Biochemist: What are we starting from?

Structural biologist: The target is a DUF4440 domain-containing protein from the Terrabacteria group, possibly just one domain of it. All structures and outcomes here are predicted, and none is measured.

The target sequence: MSDIEEIKQIIADVERGFNTNDAALMNKHLAPDAAVVNVVGARLAGLAEIMASSEQGLAGPLRDQYARYVVRDVRFVRPDVALAYKEAYAITADGGPIDSDHTMCALYVLVKENGRWLITARQNTLVPR

The starting design, a 63-residue minibinder: MSLVEKIAEYALENGVDYLGKDFAEEVKEKVEEYLKENNIDVDLEEITKQVTYSILASKGLIP

Backbone model:
């Protein structure tokens, strides 16, 4: 599997985890010291905190939320450091579009360690339509 | 503000708890109230989904 194929599969696992309420799958490829920043600027630092937040959200307000992710670009700033630009679209459980006033995009920072790509950072941005 | 944004603001101002277990039901109730009070004729199911996503996204809960 090429680096780009692996990175796209990593992001596909995040999508599938979110859509199946599976926090473990959603966060499978995070580095232990990864951090995420949400659209209101709150930073969750470390896999334990991110996992707890995912479990809480998916058991509650997010359990009936679904998304389609599109990786628009992957850029290698070093052979072992990548930036992935992802767009996210709200969908129904059956895959139909939800025409909301916003979409979302994310920047993923990935590092290759011991022959595997891991997410070390994610930054979400809310995009007005 | 769009209609979706107006209803989302109304729901949040009128007690919808986006962190609560009853969030989905509370949003639907507030959407229904707003549409009735303002005589707006739109698909309830469709606009409730739009408002629900708008609230969760704007509050940073969508990963």
């Amino acid at each position: 599997m090429s680096d780009i194929e692996e990175i796209k599969q990593i992001i596909a696992d995040v999508e599938r985890g979110f859509n199946t309420n599976d926090a473990a799958l959603m966060n499978k490829h995070l580095a232990p010291d990864a951090a995420v920043v949400n659209v209101v600027g709150a930073r969750l630092a470390g896999l334990a905190e991110i996992m707890a937040s995912s479990e809480q959200g998916l058991a509650g307000p997010l359990r009936d939320q679904y998304a389609r992710y599109v990786v628009r670009d992957v850029r290698f700033v070093r052979p072992d450091v990548a930036l992935a630009y992802k767009e996210a679209y709200a969908i129904t459980a059956d895959g139909g579009p939800i025409d909301s006033d916003h979409t979302m995009c994310a920047l993923y920072v990935l590092v290759k360690e011991n022959g595997r790509w891991l997410i070390t950072a994610r930054q979400n941005t809310l995009v007005p339509r | 503000m769009s209609l979706v944004e107006k209803i989302a603001e109304y729901a949040l101002e009128n007690g919808v708890d986006y962190l609560g277990k009853d969030f989905a039901e509370e949003v639907k109730e507030k959407v229904e109230e707003y549409l009735k009070e303002n005589n707006i004729d739109v698909d309830l199911e469709e606009i409730t989904k739009q408002v629900t996503y708008s609230i969760l996204a704007s509050k940073g809960l969508i990963p």

Biochemist: How does the binder sit?

Structural biologist: Mostly through its third helix and the tail beyond. On the helix, Lys49 lies against target Thr92 and Ile98, Tyr53 against Ala90 and Ser100, and Leu56 against Pro61 and Gln65. Binder Gln50 hydrogen-bonds to the backbone of target Asp99, and Ser54 to Asp101, an acid that also has the binder's Glu5 close by.

In the tail, the backbones of Gly60, Ile62 and Pro63 hydrogen-bond to target Asn38, Asn124 and Tyr69, respectively. Binder Leu61 rests on target Pro61, Ile62 on Met104, and Pro63 on Phe18 and Met26.

Biochemist: What does F23Y/L56F do?

Structural biologist: The calculation strongly disfavors it. In the baseline, binder Phe23 on the second helix grazes target Pro61, and Leu56 sits against the same proline. The variant has no reliable pose. Added bulk may crowd that spot, but the two mutations cannot be judged separately.

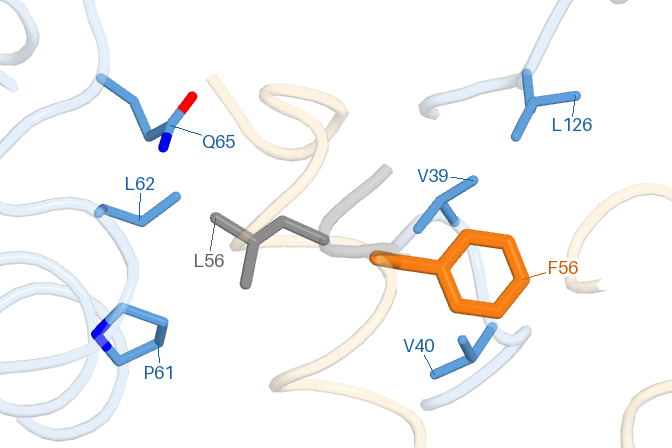
L56F near target Pro61 and Gln65, with the old side chain gray, the new one orange and target residues blue. In every panel, a dashed line is a polar contact in that particular model; the text follows the consensus of the predictions, so the two can differ.

Biochemist: And G60V?

Structural biologist: It is predicted to bind much worse. Gly60 starts the tail and bonds through its backbone to target Asn38, whereas the valine variant cannot be placed with confidence. Glycine can adopt backbone angles that are costly for other residues, and this loop may need them.

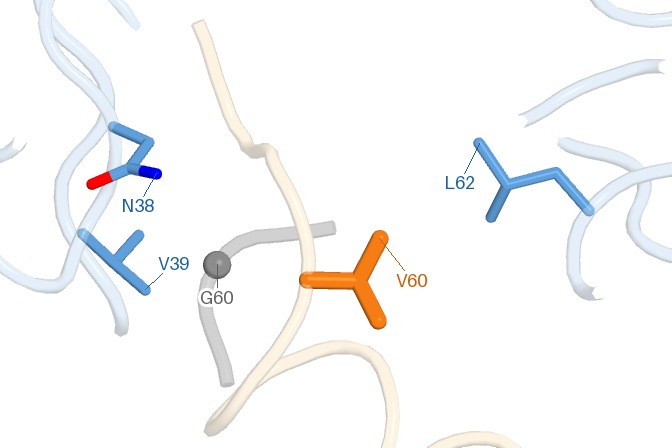
G60V laid onto the earlier pose, with target Asn38, Val39 and Leu62.

Biochemist: How does K49F fare?

Structural biologist: The modelled interaction gets far weaker. Lysine's flexible chain lies along target Thr92 and Ile98. Phenylalanine might seem a good partner for isoleucine, yet no dependable complex emerges. Perhaps its ring is too large or too nonpolar here.

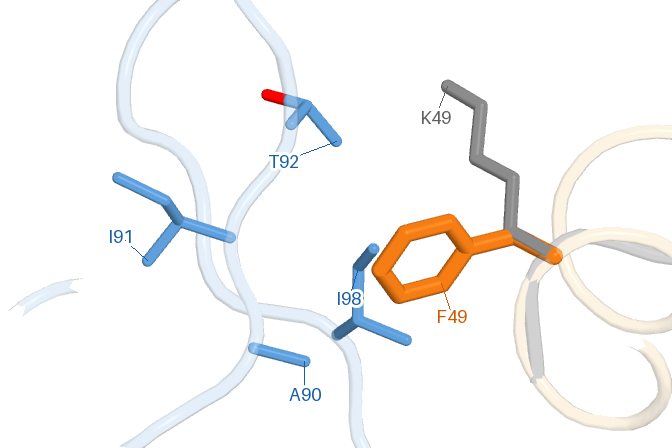
K49F laid onto the earlier pose, beside target Thr92 and Ile98.

Biochemist: What about Y53E?

Structural biologist: It is heavily disfavored by the calculation. The ring of Tyr53 covers target Ala90 and Ser100, and with glutamate the binding mode becomes uncertain. Trading that broad surface for a charge, near the target's Asp99 and Asp101, is plausibly costly.

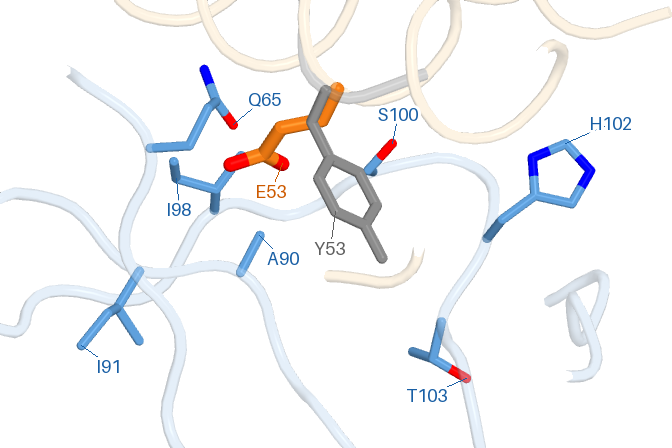
Y53E laid onto the earlier pose, with target Ala90, Ser100 and His102.

Biochemist: What happens with E5D/I62V?

Structural biologist: Predicted binding is much worse. Both side chains lose a carbon, and no trustworthy pose results. Aspartate keeps Glu5's like charge, while valine may not reach target Met104 as Ile62 does. Either mutation could be responsible.

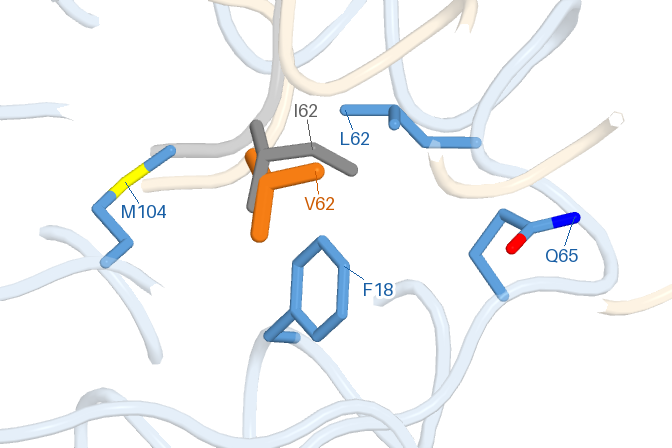
I62V with target Phe18 and Met104.

Biochemist: And S58T?

Structural biologist: The modelled interaction gets far stronger. Ser58, late in the third helix, only brushes target Val39, Val40 and Leu126. Threonine settles against Leu126, probably thanks to its extra methyl group. The gain comes even though binder Pro63 loses its hydrogen bond to target Tyr69. This variant becomes the baseline.

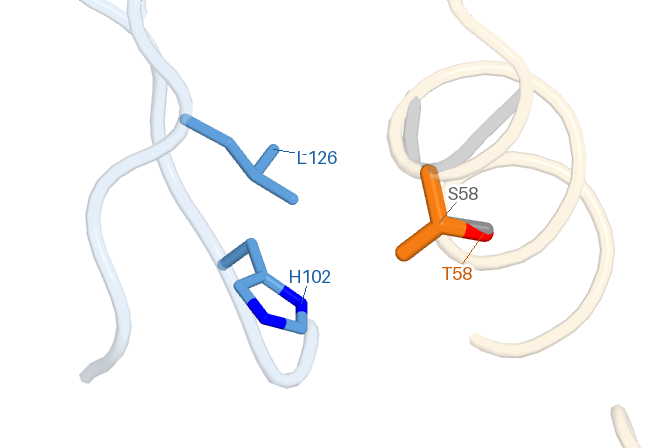
S58T beside target His102 and Leu126.

Biochemist: What does K49D do on that baseline?

Structural biologist: It is predicted to bind far worse, with no reliable placement on the target. Aspartate is short and may lose lysine's contact with target Thr92 and Ile98. It also brings negative charge toward an already acidic target loop.

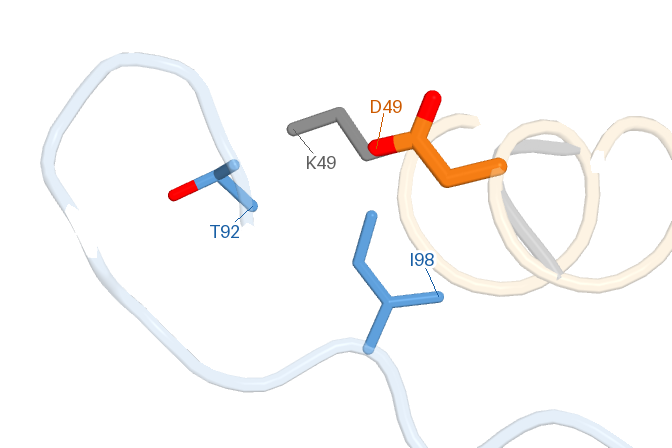
K49D laid onto the earlier pose, beside target Thr92 and Ile98.

Biochemist: How about G60S?

Structural biologist: The calculation disfavors it by a wide margin. Glycine's backbone bond to target Asn38 again gives way to an uncertain pose. Since both small, polar serine and branched valine fare badly, I infer that the backbone shape or the available space suits having no side chain.

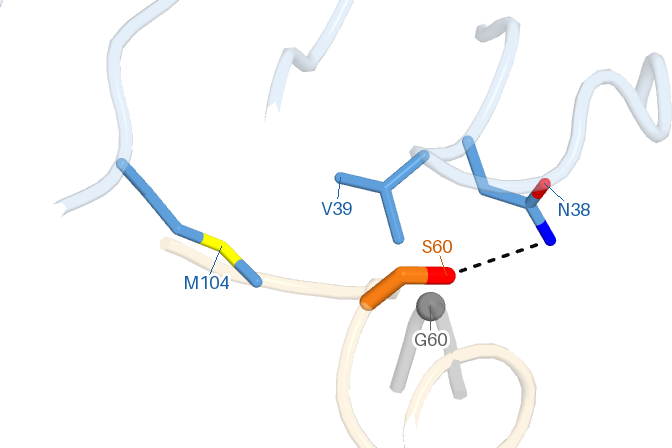
G60S with target Asn38, Val39 and Met104.

Biochemist: And K59R?

Structural biologist: The modelled interaction weakens sharply. Lys59, at the end of the third helix, only skims target Val40, and arginine keeps its charge. Even so, the variant has no credible pose, which the contacts do not explain.

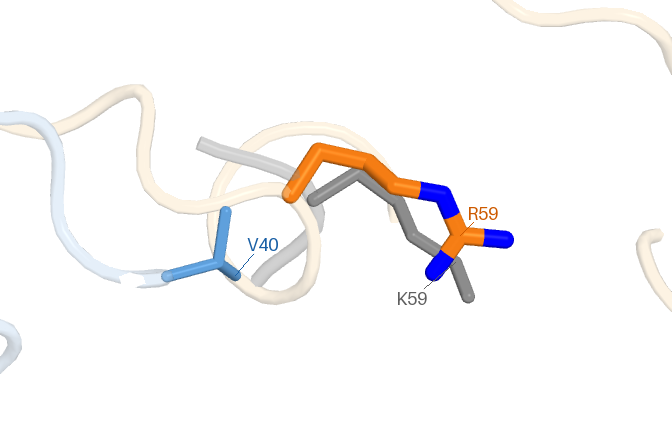
K59R laid onto the earlier pose, near target Val40.

Biochemist: What comes of P63D?

Structural biologist: Much worse predicted binding. The terminal proline nestles against target Phe18 and Met26, and the aspartate variant cannot be positioned reliably. A charged group is probably a poor substitute for a nonpolar ring on that greasy patch.

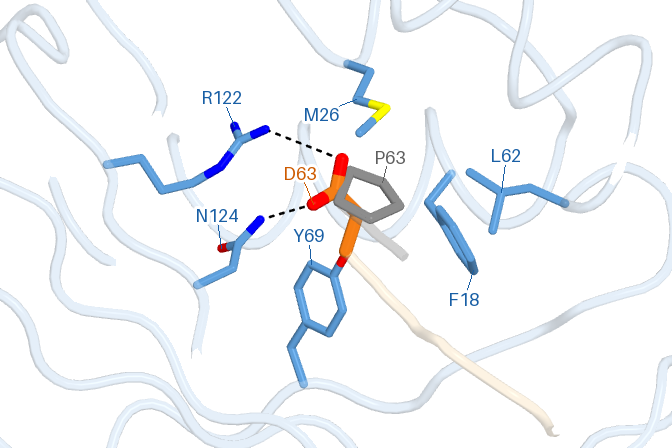
P63D with target Phe18, Met26 and Tyr69.

Biochemist: How does K49H do?

Structural biologist: It is favored by the calculation and joins S58T in the baseline. Histidine touches target Thr92 and Ile98 just as lysine does, so the contacts alone give no reason. A compact, polar, mostly neutral ring may fit where the larger phenylalanine and the negative aspartate do not.

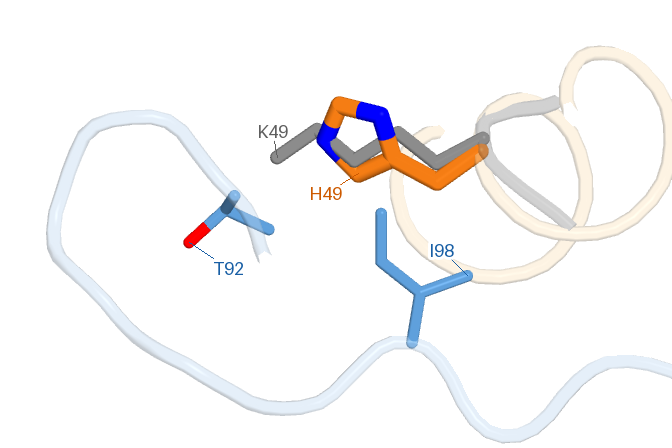
K49H beside target Thr92 and Ile98.

Biochemist: What about E5Q/Y53L?

Structural biologist: That variant is predicted to bind far worse. Glutamine removes the like charge next to target Asp101 but now hardly reaches it. Leucine keeps Ala90 and contacts Ile98 in place of Ser100. Binder His49 also loses target Thr92, and Gln50 loses the contact and backbone hydrogen bond it has with Ser100 in the baseline. The helix seems to sit differently, though neither mutation can be blamed alone.

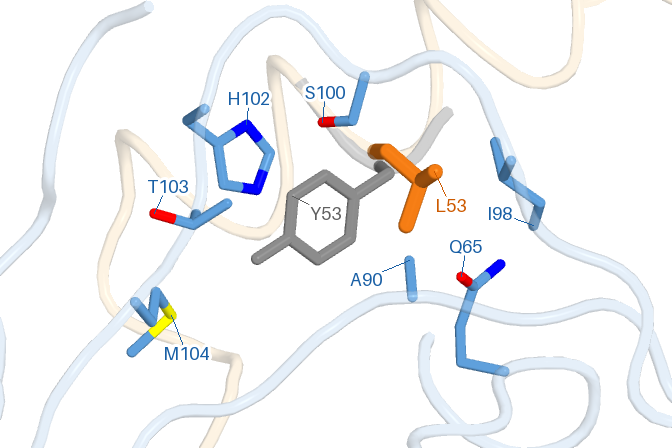
Y53L with target Ala90, Ile98 and Ser100.

Biochemist: And Y53F by itself?

Structural biologist: The modelled interaction gets much weaker. Phenylalanine still lies on target Ala90 and Ser100, and binder Pro63 even regains its bond to target Tyr69. Only the hydroxyl is removed, so it appears to matter, although no hydrogen bond from it is seen that would explain why.

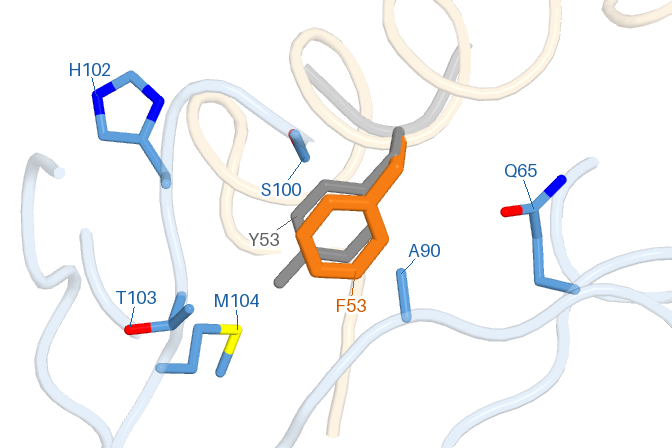
Y53F with target Ala90, Ser100 and His102.

Biochemist: What does K59E do?

Structural biologist: The calculation disfavors it. Glutamate grazes target Val40 as lysine does, but binder Leu56 loses contact with target Pro61. Charge reversal may shift the helix end, yet charge cannot be the whole story, since arginine also fares poorly.

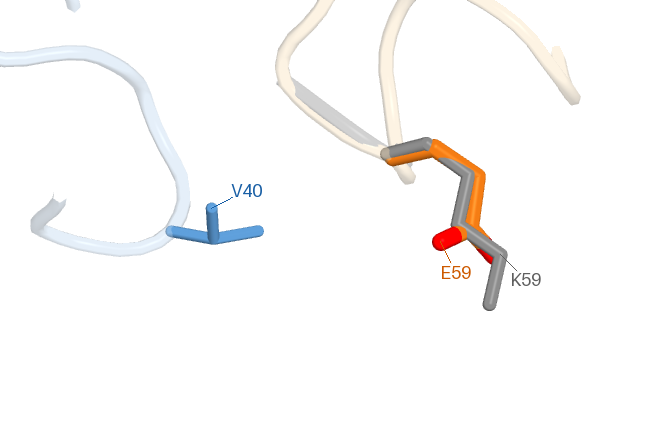
K59E near target Val40.

Biochemist: And T58D?

Structural biologist: It is predicted to bind much worse, and its pose is unreliable. Threonine offers target Leu126 a methyl group, while aspartate offers a carboxylate. Together with the serine result, that suggests this spot prefers a little nonpolar surface.

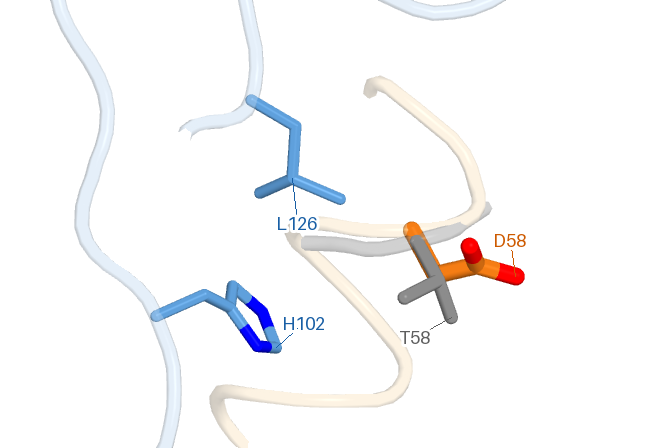
T58D beside target His102 and Leu126.

Biochemist: How does L19E/T52S fare?

Structural biologist: The modelled interaction gets stronger, and both mutations are kept. Binder position 19, in a loop, only brushes target Pro61 before and after, and position 52, on the third helix, does the same with Gln65. These marginal contacts do not explain the gain or show which mutation supplies it.

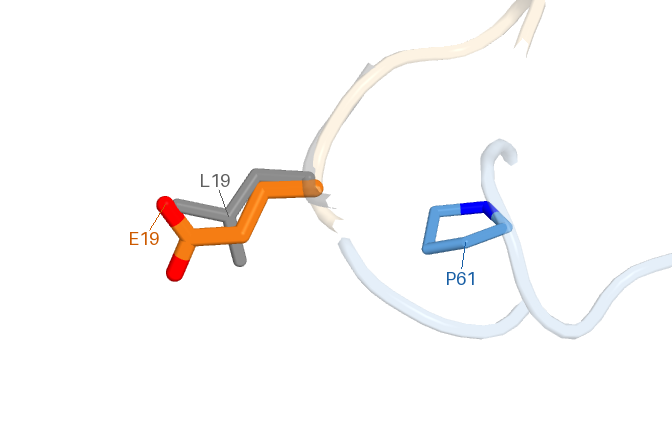
L19E near target Pro61.

Biochemist: Which design is best overall?

Structural biologist: The one carrying L19E/K49H/T52S/S58T. It is predicted to bind far better than the start, with a confidently modelled interface. That interface includes binder Phe23 against target Pro61 and a backbone hydrogen bond from binder Lys21 to target Arg63.

The final sequence: MSLVEKIAEYALENGVDYEGKDFAEEVKEKVEEYLKENNIDVDLEEITHQVSYSILATKGLIP

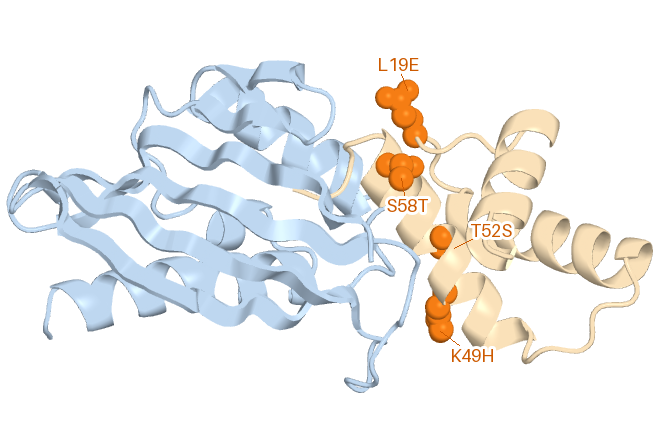
The final complex, target pale blue and binder pale orange, with side chains that differ from the start as orange spheres.

Biochemist: So what does this target want from a binder?

Structural biologist: The predictions favor a helix with histidine at 49 against target Thr92 and Ile98, tyrosine at 53 over Ala90 and Ser100, and threonine at 58 against Leu126. In the tail, they favor glycine at 60 beside target Asn38 and proline at 63 on Phe18 and Met26. Lysine is the best residue tried at 59, and Glu19 with Ser52 is favored as a pair.

Binder Gln50 and Ser54 supply hydrogen bonds and Leu61 nonpolar contact, though none is varied. Leu56 and Ile62 also give nonpolar contact and are sensible to keep, but they change only in double mutants.

The calculation argues against acids at 49, 53, 58, 59 and 63, phenylalanine at 49, and valine or serine at 60. Even conservative swaps such as Y53F and K59R are predicted to be costly.